# Mutating a minibinder against a Bacillaceae NlpC/P60 protein

The target is an NlpC/P60 domain-containing protein from Bacillaceae, or possibly one domain of it: MATAEAIKSEAVYGDGSNVPVVEVGNKWIGNSVYVFGGGRNQSDIARGRFDCSSFVHWAFNQVGVNLGPLTGTSTETLKHKGTAVSVSEMKPGDIVFFDTYKIDGHVGIYVGDGKFIGAQSSTGVAIADMTTGYWKKTFNGRVKRIIN

The starting design is a 94-residue minibinder: QDLESVEIPLEDLRQFTQELIAEHDSPAMRLLLKLLKANNDKEEITFSEFLAAASKAEREHGGKGKGYRFIISAFARRYKNPEIREVFRRFLEQ

Computed backbone of the complex, before any changes:
């Protein structure tokens, strides 16, 4: 049973909804580093070493959802998980895809209010605004709902 | 617009460099990535700025073979935007 203090701590990010998958990664903000191919063994995870797809896999695993074999996880495997959702209907916990230098080259977890949490090459795990700048330009409209 | 002034999304360069390091690690490529991360408040850099960072990284490590020209060749083949691929290709032709 969460206390008022625990609830405040867990609601630092997002729109105030109680969606654990968007919150489990908050501890890695400022405490992680982006490593392509990282986050696919216990040592990497313990040290906060993730890439975009391994962070998403890790976050869902923390809430009891297995998105397939960890070592085989990529943006390509994740785009086939769950059900497609229109951008206008997306909600916290949905995963969102971006065309970086390649199509579907990046993935994160929508946290509400036009923002997502994901492992980014410059910062490690961070919350980013997908309504402006690079992430707006690269958001490709692919949204997948894993948890209803 | 000449090759030197073409702007490239910095996050694309970072992500691609990370991927290449996983495939073909070298001290020069790791330094290049560090230099690309140091401009964290920019969204884009010019091709000439990228070349300057890549050249600095290669000089400081006296790199063998797989330096910045390897990265440029990979971009010329793998970047989704054909106009940017062409910038990389034209550089390699000189």
């Amino acid at each position: 049973m969460a206390t008022a203090e625990a609830i405040k701590s867990e609601a630092v990010y997002g729109d105030g909804s109680n969606v654990p998958v968007v919150e489990v990664g908050n501890k890695w903000i400022g405490n992680s580093v982006y490593v392509f191919g990282g986050g696919r063994n216990q040592s990497d995870i313990a040290r906060g070493r993730f890439d975009c797809s391994s962070f998403v896999h890790w976050a869902f695993n923390q809430v009891g959802v297995n998105l397939g074999p960890l070592t085989g996880t990529s943006t390509e495997t994740l785009k086939h998980k769950g059900t497609a959702v229109s951008v206008s209907e997306m909600k916290p916990g949905d995963i969102v895809f971006f065309d970086t230098y390649k199509i579907d080259g990046h993935v994160g977890i929508y946290v509400g209010d036009g923002k997502f949490i994901g492992a980014q090459s410059s910062t490690g795990v961070a919350i980013a605004d997908m309504t402006t700048g690079y992430w707006k330009k690269t958001f490709n409209g692919r949204v997948k709902r894993i948890i209803n | 617009q000449d090759l030197e002034s073409v702007e490239i999304p910095l996050e694309d360069l970072r992500q691609f460099t990370q991927e290449l390091i996983a495939e073909h690690d070298s001290p020069a490529m790791r330094l290049l990535l560090k230099l690309l991360k140091a401009n964290n408040d920019k969204e884009e850099i010019t091709f000439s700025e990228f070349l300057a960072a890549a050249s600095k990284a290669e000089r400081e490590h006296g790199g063998k073979g797989k330096g910045y020209r390897f990265i440029i060749s990979a971009f010329a083949r793998r970047y989704k935007n054909p106009e940017i691929r062409e910038v990389f290709r034209r550089f390699l032709e000189q």

The site consists mostly of target loops, including Tyr34 to Gly37, Asp99 to Ile103, and Ser121 with Ser122, along with Tyr134 and Trp135 from a helix. It offers aromatic rings among polar groups, and the binder meets it chiefly through its first helix.

All structures and binding effects here are computed, not measured. Each mutant is built on and compared with the current lead, the best design so far.

## Phenylalanine 16 to methionine

Binder Phe16, in the first helix, rests against target Tyr101. What happens when methionine replaces it?

Predicted affinity rises sharply, and this mutant becomes the current lead. Met16 still touches Tyr101 and binder Arg78 joins it, although binder Gln15 loses its hydrogen bond to the backbone of target Gly105. A flexible side chain may fit around the tyrosine better than a rigid ring.

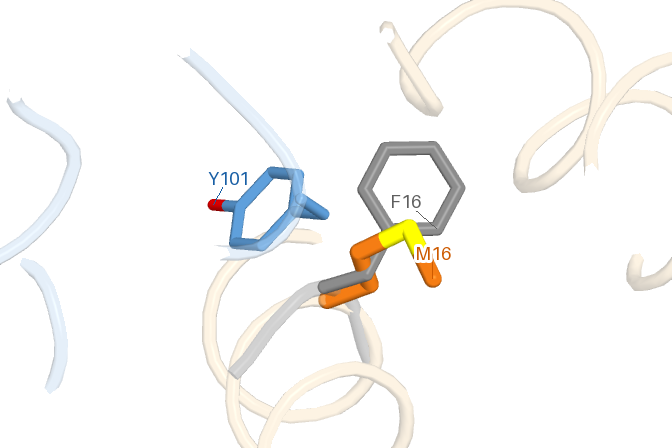
Phenylalanine 16 to methionine beside target Tyr101, with the old side chain gray, the new one orange and the target blue. The close-ups each come from a single predicted structure, whose polar contacts are dashed; some don't hold up in repeat predictions, and the text doesn't count them.

## Glutamate 19 to leucine

On the same helix, Glu19 touches target Phe36 and hydrogen-bonds to target Tyr101. How does leucine fare here?

Computed binding goes down steeply. Leu19 keeps the Phe36 contact, but its side chain cannot hydrogen-bond, and binder Arg78 also leaves Tyr101. New polar contacts elsewhere apparently do not compensate.

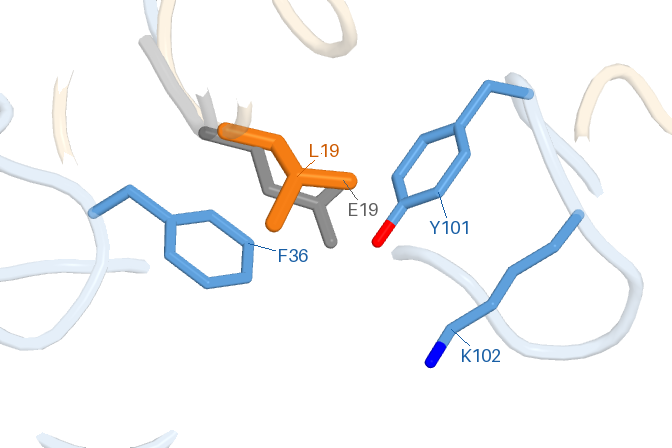
Glutamate 19 to leucine, with target Phe36, Tyr101 and Lys102.

## Arginine 14 to isoleucine, lysine 80 to arginine, glutamate 83 to lysine

Binder Arg14, in the first helix, touches target Ser122. Lys80, in a binder loop, lies against target Tyr101 and Lys102 and shares a backbone hydrogen bond with Tyr101. Glu83, in the fifth helix, has no lasting target contact. What does changing all three do?

Predicted binding is improved, and all three mutations are carried forward. Ile14 touches target Ser121 and Ser122. Arg80 additionally reaches target Asp99 and Ile103 and hydrogen-bonds to the backbone of Asp99 and Thr100, while Lys83 stays off the interface. Either expanded footprint could help, but the effects cannot be separated.

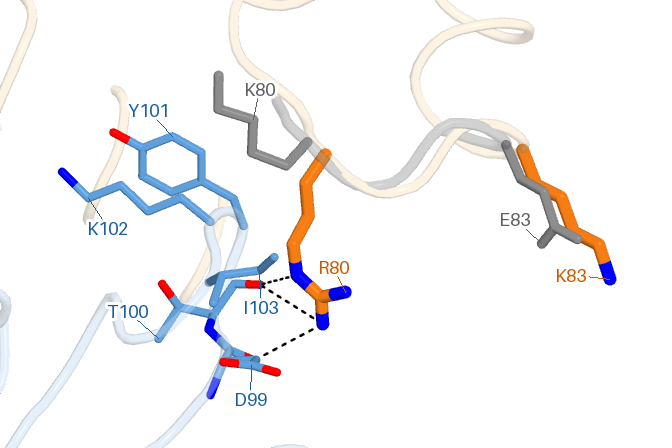
Lysine 80 to arginine and glutamate 83 to lysine, with target Asp99 to Ile103.

## Tyrosine 79 to leucine

Tyr79, in the binder's loop, leans on target Tyr101. What follows when its ring gives way to leucine?

Predicted affinity falls. Leu79 only grazes Tyr101, and binder Arg80 no longer rests against target Asp99. Leucine may be too short, and it also lacks tyrosine's hydroxyl.

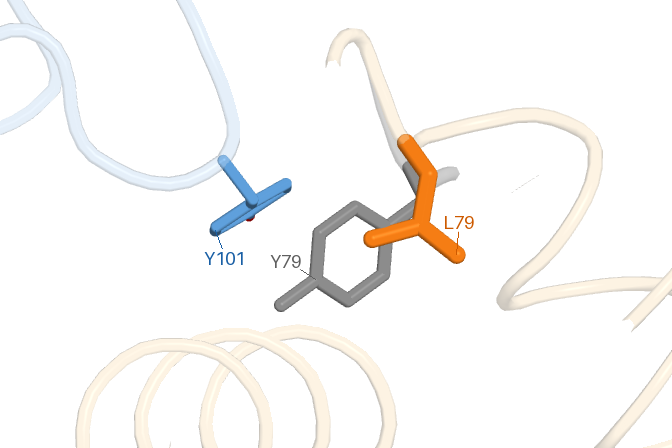
Tyrosine 79 to leucine, next to target Tyr101.

## Lysine 37 to serine

From the binder's second helix, Lys37 reaches target Ser122. Does shortening it to serine matter?

The mutation is predicted to destabilize the complex greatly. Ser37 makes no persistent target contact, and binder Glu19 loses its packing against target Tyr101. Lysine's length is probably needed to span the gap.

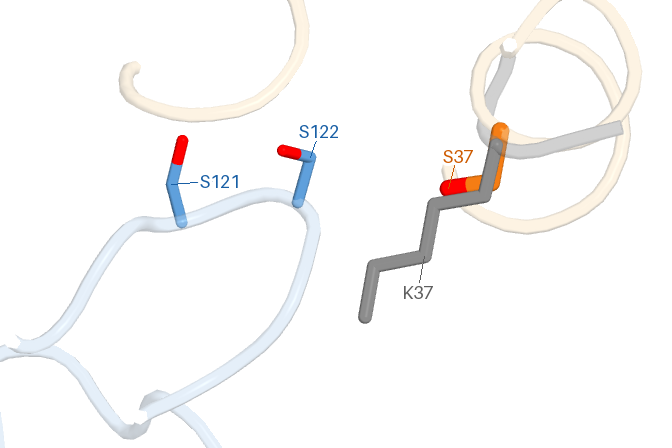
Lysine 37 to serine, with target Ser121 and Ser122.

## Alanine 22 to glutamine

Ala22, in the binder's first helix, sits against target Phe36. What is the effect of a longer, polar glutamine?

Predicted binding is reduced. Gln22 keeps the contact and adds a hydrogen bond to the Phe36 backbone, but binder Glu19 loses its packing with target Tyr101 and its salt bridge to target Lys102. Disturbing this neighbor may cost more than the new bond returns.

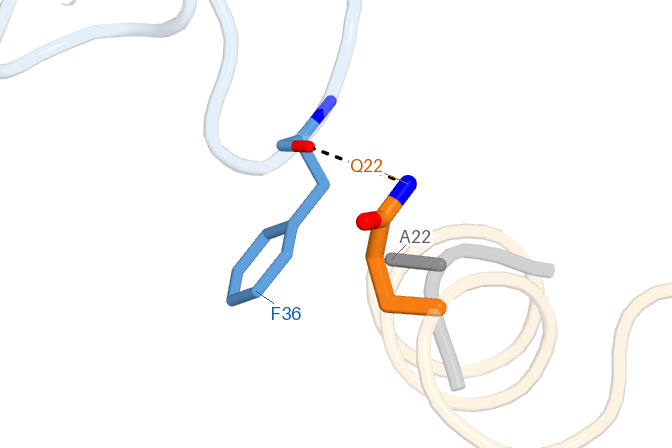
Alanine 22 to glutamine, beside target Phe36.

## Methionine 16 to phenylalanine

Binder Met16 contacts target Tyr101. What does restoring phenylalanine do, now that other positions have changed?

Computed binding goes down. Phe16 also contacts Tyr101, while binder Lys37 leaves target Ser122 and binder Glu43 gains a salt bridge to target Lys137. The preference for methionine holds in both backgrounds, plausibly reflecting its fit.

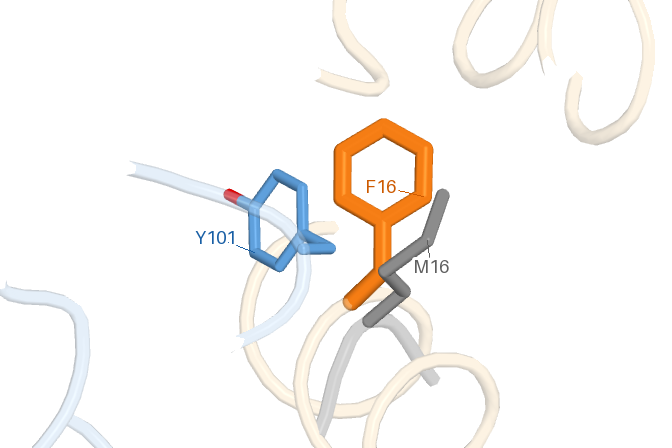
Methionine 16 to phenylalanine, with target Tyr101.

## Arginine 80 to proline

Binder Arg80 lies along the target loop from Asp99 to Ile103, bonding backbone to backbone with Tyr101. How does the complex respond to proline?

Predicted affinity falls drastically, and no reliable binding arrangement emerges. Proline lacks a backbone NH and restricts loop shape, so it may break the pairing with Tyr101.

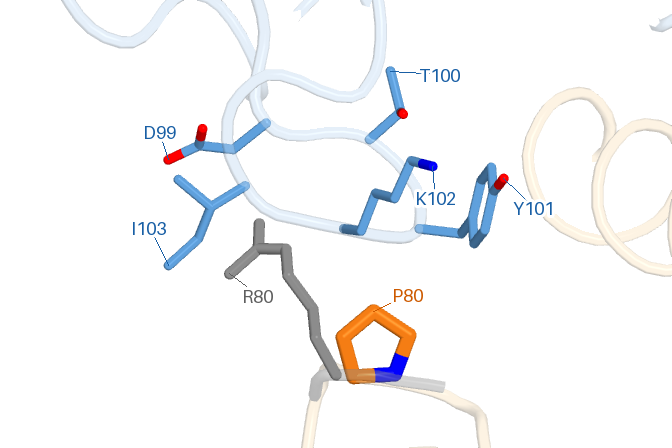
Arginine 80 to proline, with target Asp99 to Ile103.

## Proline 9 to alanine, alanine 22 to glutamate, arginine 78 to lysine

Pro9, in the binder's first strand, touches target Tyr134. Binder Ala22 meets target Phe36, and Arg78, in the fourth helix, meets target Tyr101. What comes of mutating them together?

Predicted binding is greatly reduced. The binder cannot be placed with confidence, so contacts offer no explanation, and no single mutation can be blamed.

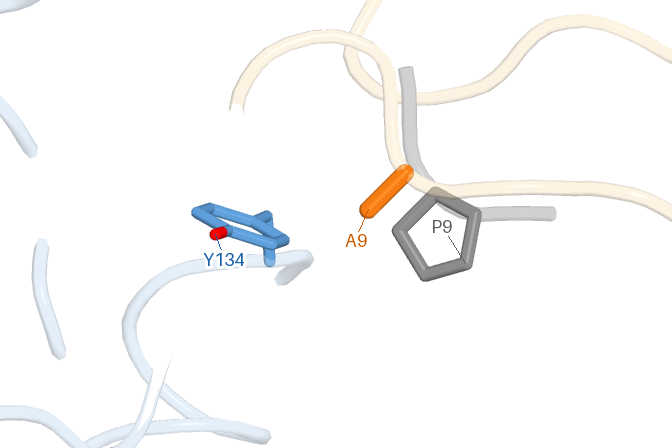
Proline 9 to alanine, with target Tyr134.

## Arginine 80 to leucine

Besides pairing with the backbone of target Tyr101, binder Arg80 hydrogen-bonds to that of Asp99 and Thr100. What changes with nonpolar leucine?

Predicted binding is essentially unchanged, and the current lead keeps arginine. Leu80 retains only the backbone bond to Tyr101 and contact with target Lys102. This suggests that the main chain matters more here than arginine's extra contacts.

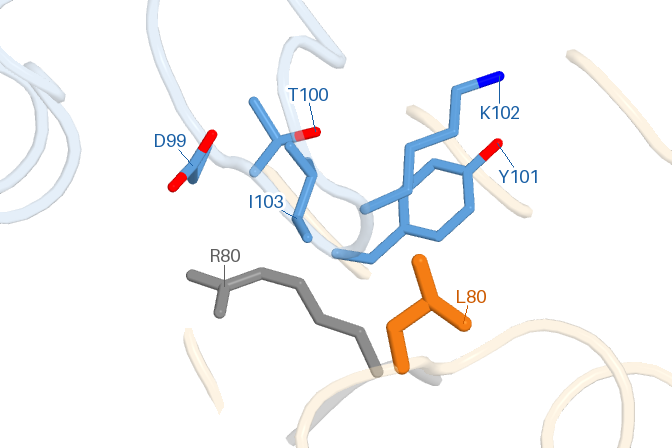
Arginine 80 to leucine, alongside target Asp99 to Ile103.

## Tyrosine 79 to phenylalanine

Binder Tyr79 lies against target Tyr101. What happens if only its hydroxyl is removed?

This mutation is predicted to destabilize the complex. Phe79 still meets Tyr101, and salt bridges appear elsewhere, so the contacts do not explain the loss. Together with the leucine result, it hints that the hydroxyl contributes, perhaps by supporting the binder's loop.

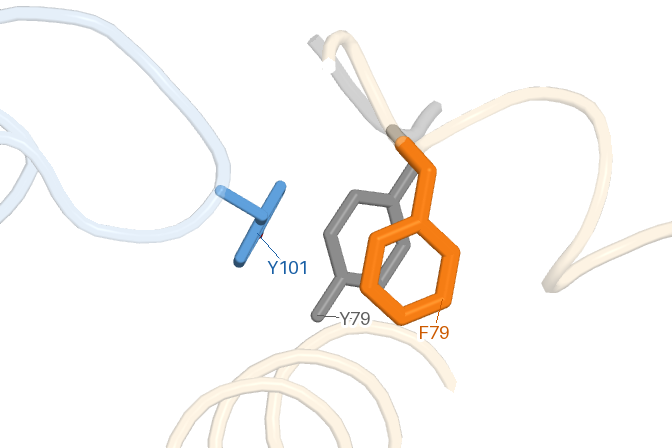
Tyrosine 79 to phenylalanine, beside target Tyr101.

## Glutamate 19 to lysine, arginine 78 to threonine, arginine 80 to asparagine

Binder Glu19 touches target Phe36, hydrogen-bonds to Tyr101 and forms a salt bridge with Lys102. Binder Arg78 also touches Tyr101, and Arg80 runs along the same target loop. How does this triple mutant compare?

Computed binding goes far down. Lys19 touches both rings but loses the polar bonds, Thr78 scarcely reaches Tyr101, and Asn80 keeps the backbone pairing with a smaller footprint. A positive charge near target Lys102 is a plausible cost, though its share is not isolated.

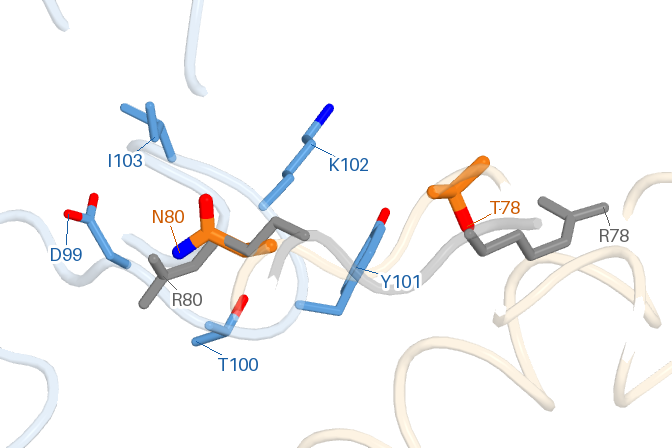
Arginine 80 to asparagine and arginine 78 to threonine, with target Asp99 to Ile103.

## Glutamate 19 to serine

Binder Glu19 spans target Phe36, Tyr101 and Lys102. What does a small polar side chain do in its place?

There is a large fall in predicted affinity. Ser19 touches only Phe36, and binder Ile14 and Lys37 both lose target Ser122. Since leucine also fares poorly, the position seems to need both reach and a hydrogen-bonding, preferably acidic, tip.

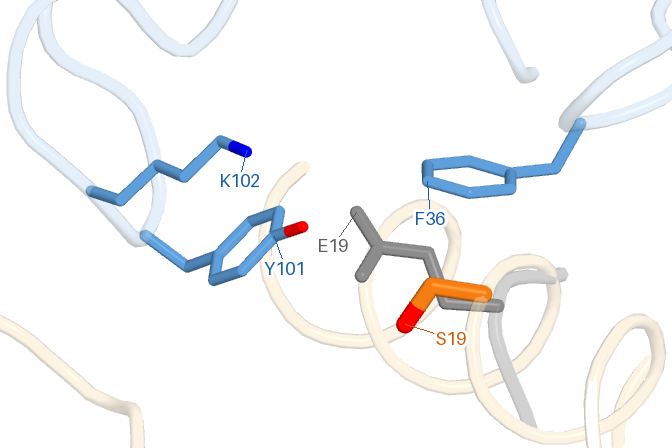
Glutamate 19 to serine, with target Phe36, Tyr101 and Lys102.

## Glutamate 43 to tyrosine

Glu43, in a binder loop, touches target Gly133 and hydrogen-bonds to the backbone of target Tyr134. How does tyrosine compare?

Predicted binding is strongly reduced. Tyr43 keeps the Gly133 contact but not the bond, and binder Glu19 loses packing against target Tyr101. A carboxylate is probably a better partner for this stretch of backbone.

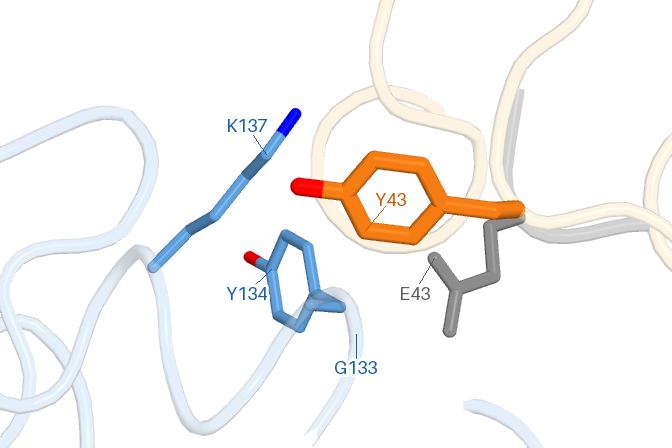
Glutamate 43 to tyrosine, with target Gly133, Tyr134 and Lys137.

## Glutamate 43 to arginine

Binder Glu43 presents a negative charge to target Gly133 and Tyr134. What if arginine reverses it?

Computed binding goes down markedly. Arg43 finds no stable target contact, and binder Arg80 leaves target Ile103. Arginine's side chain cannot accept a hydrogen bond as glutamate's does, and target Lys137 may repel it.

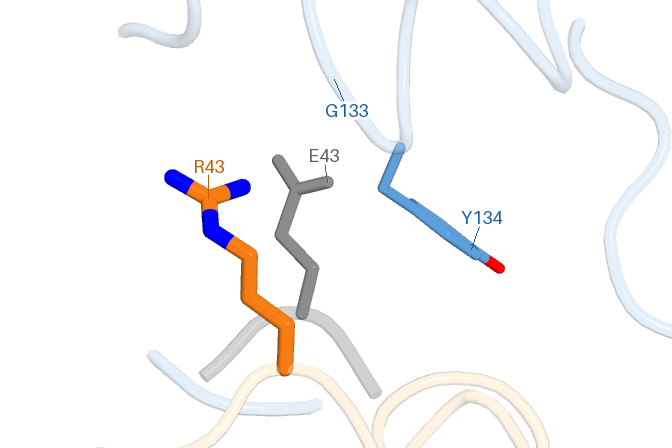
Glutamate 43 to arginine, with target Gly133 and Tyr134.

## Alanine 22 to tyrosine

Binder Ala22 offers target Phe36 a methyl group. What results from putting tyrosine there?

Predicted affinity rises, and the mutant becomes the current lead. Tyr22 covers target Phe36 and Gly37, while binder Glu19 keeps its contacts. The ring probably adds useful packing without the disturbance seen with glutamine.

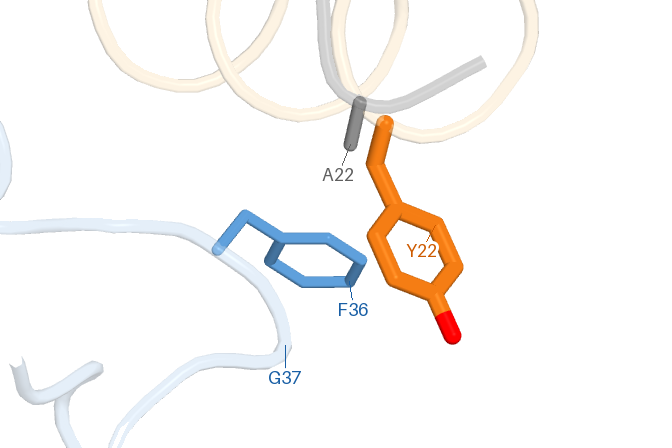
Alanine 22 to tyrosine, with target Phe36 and Gly37.

## What this target wants from a binder

The best design overall differs from the start by Ile14, Met16, Tyr22, Arg80 and Lys83. Its predicted binding is greatly improved, and its interface is modelled with confidence.

Its sequence is: QDLESVEIPLEDLIQMTQELIYEHDSPAMRLLLKLLKANNDKEEITFSEFLAAASKAEREHGGKGKGYRFIISAFARRYRNPKIREVFRRFLEQ

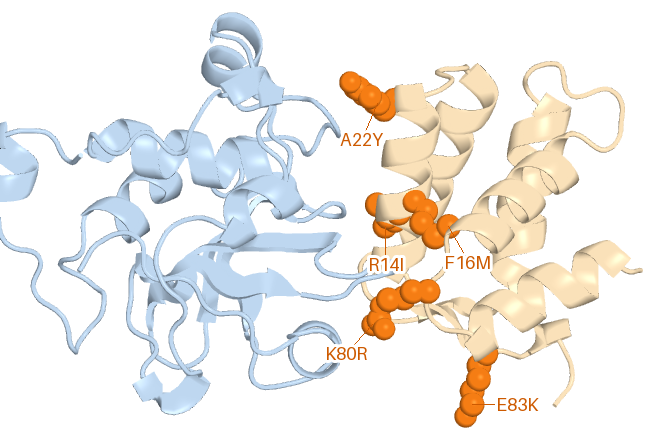
The whole final complex, with the target pale blue, the binder pale orange and side chains that differ from the start as orange spheres.

The predictions favor surrounding target Tyr101 with a flexible methionine at binder position 16, glutamate at 19 and tyrosine at 79, plus a backbone hydrogen bond from 80, where arginine and leucine serve about equally. Farther out, they favor tyrosine at 22 against target Phe36, a long lysine at 37 reaching target Ser122, and glutamate at 43 for the backbone of target Tyr134. Binder Glu11, Asp12, Gln15 and Gln18 supply further hydrogen bonds but are untested, while Pro9, Ile14 and Arg78 add packing whose individual value is unknown.

The predictions disfavor proline at 80, phenylalanine at 16, glutamine at 22, serine at 37, losing the hydroxyl at 79, and giving up the carboxylate at 19 or 43.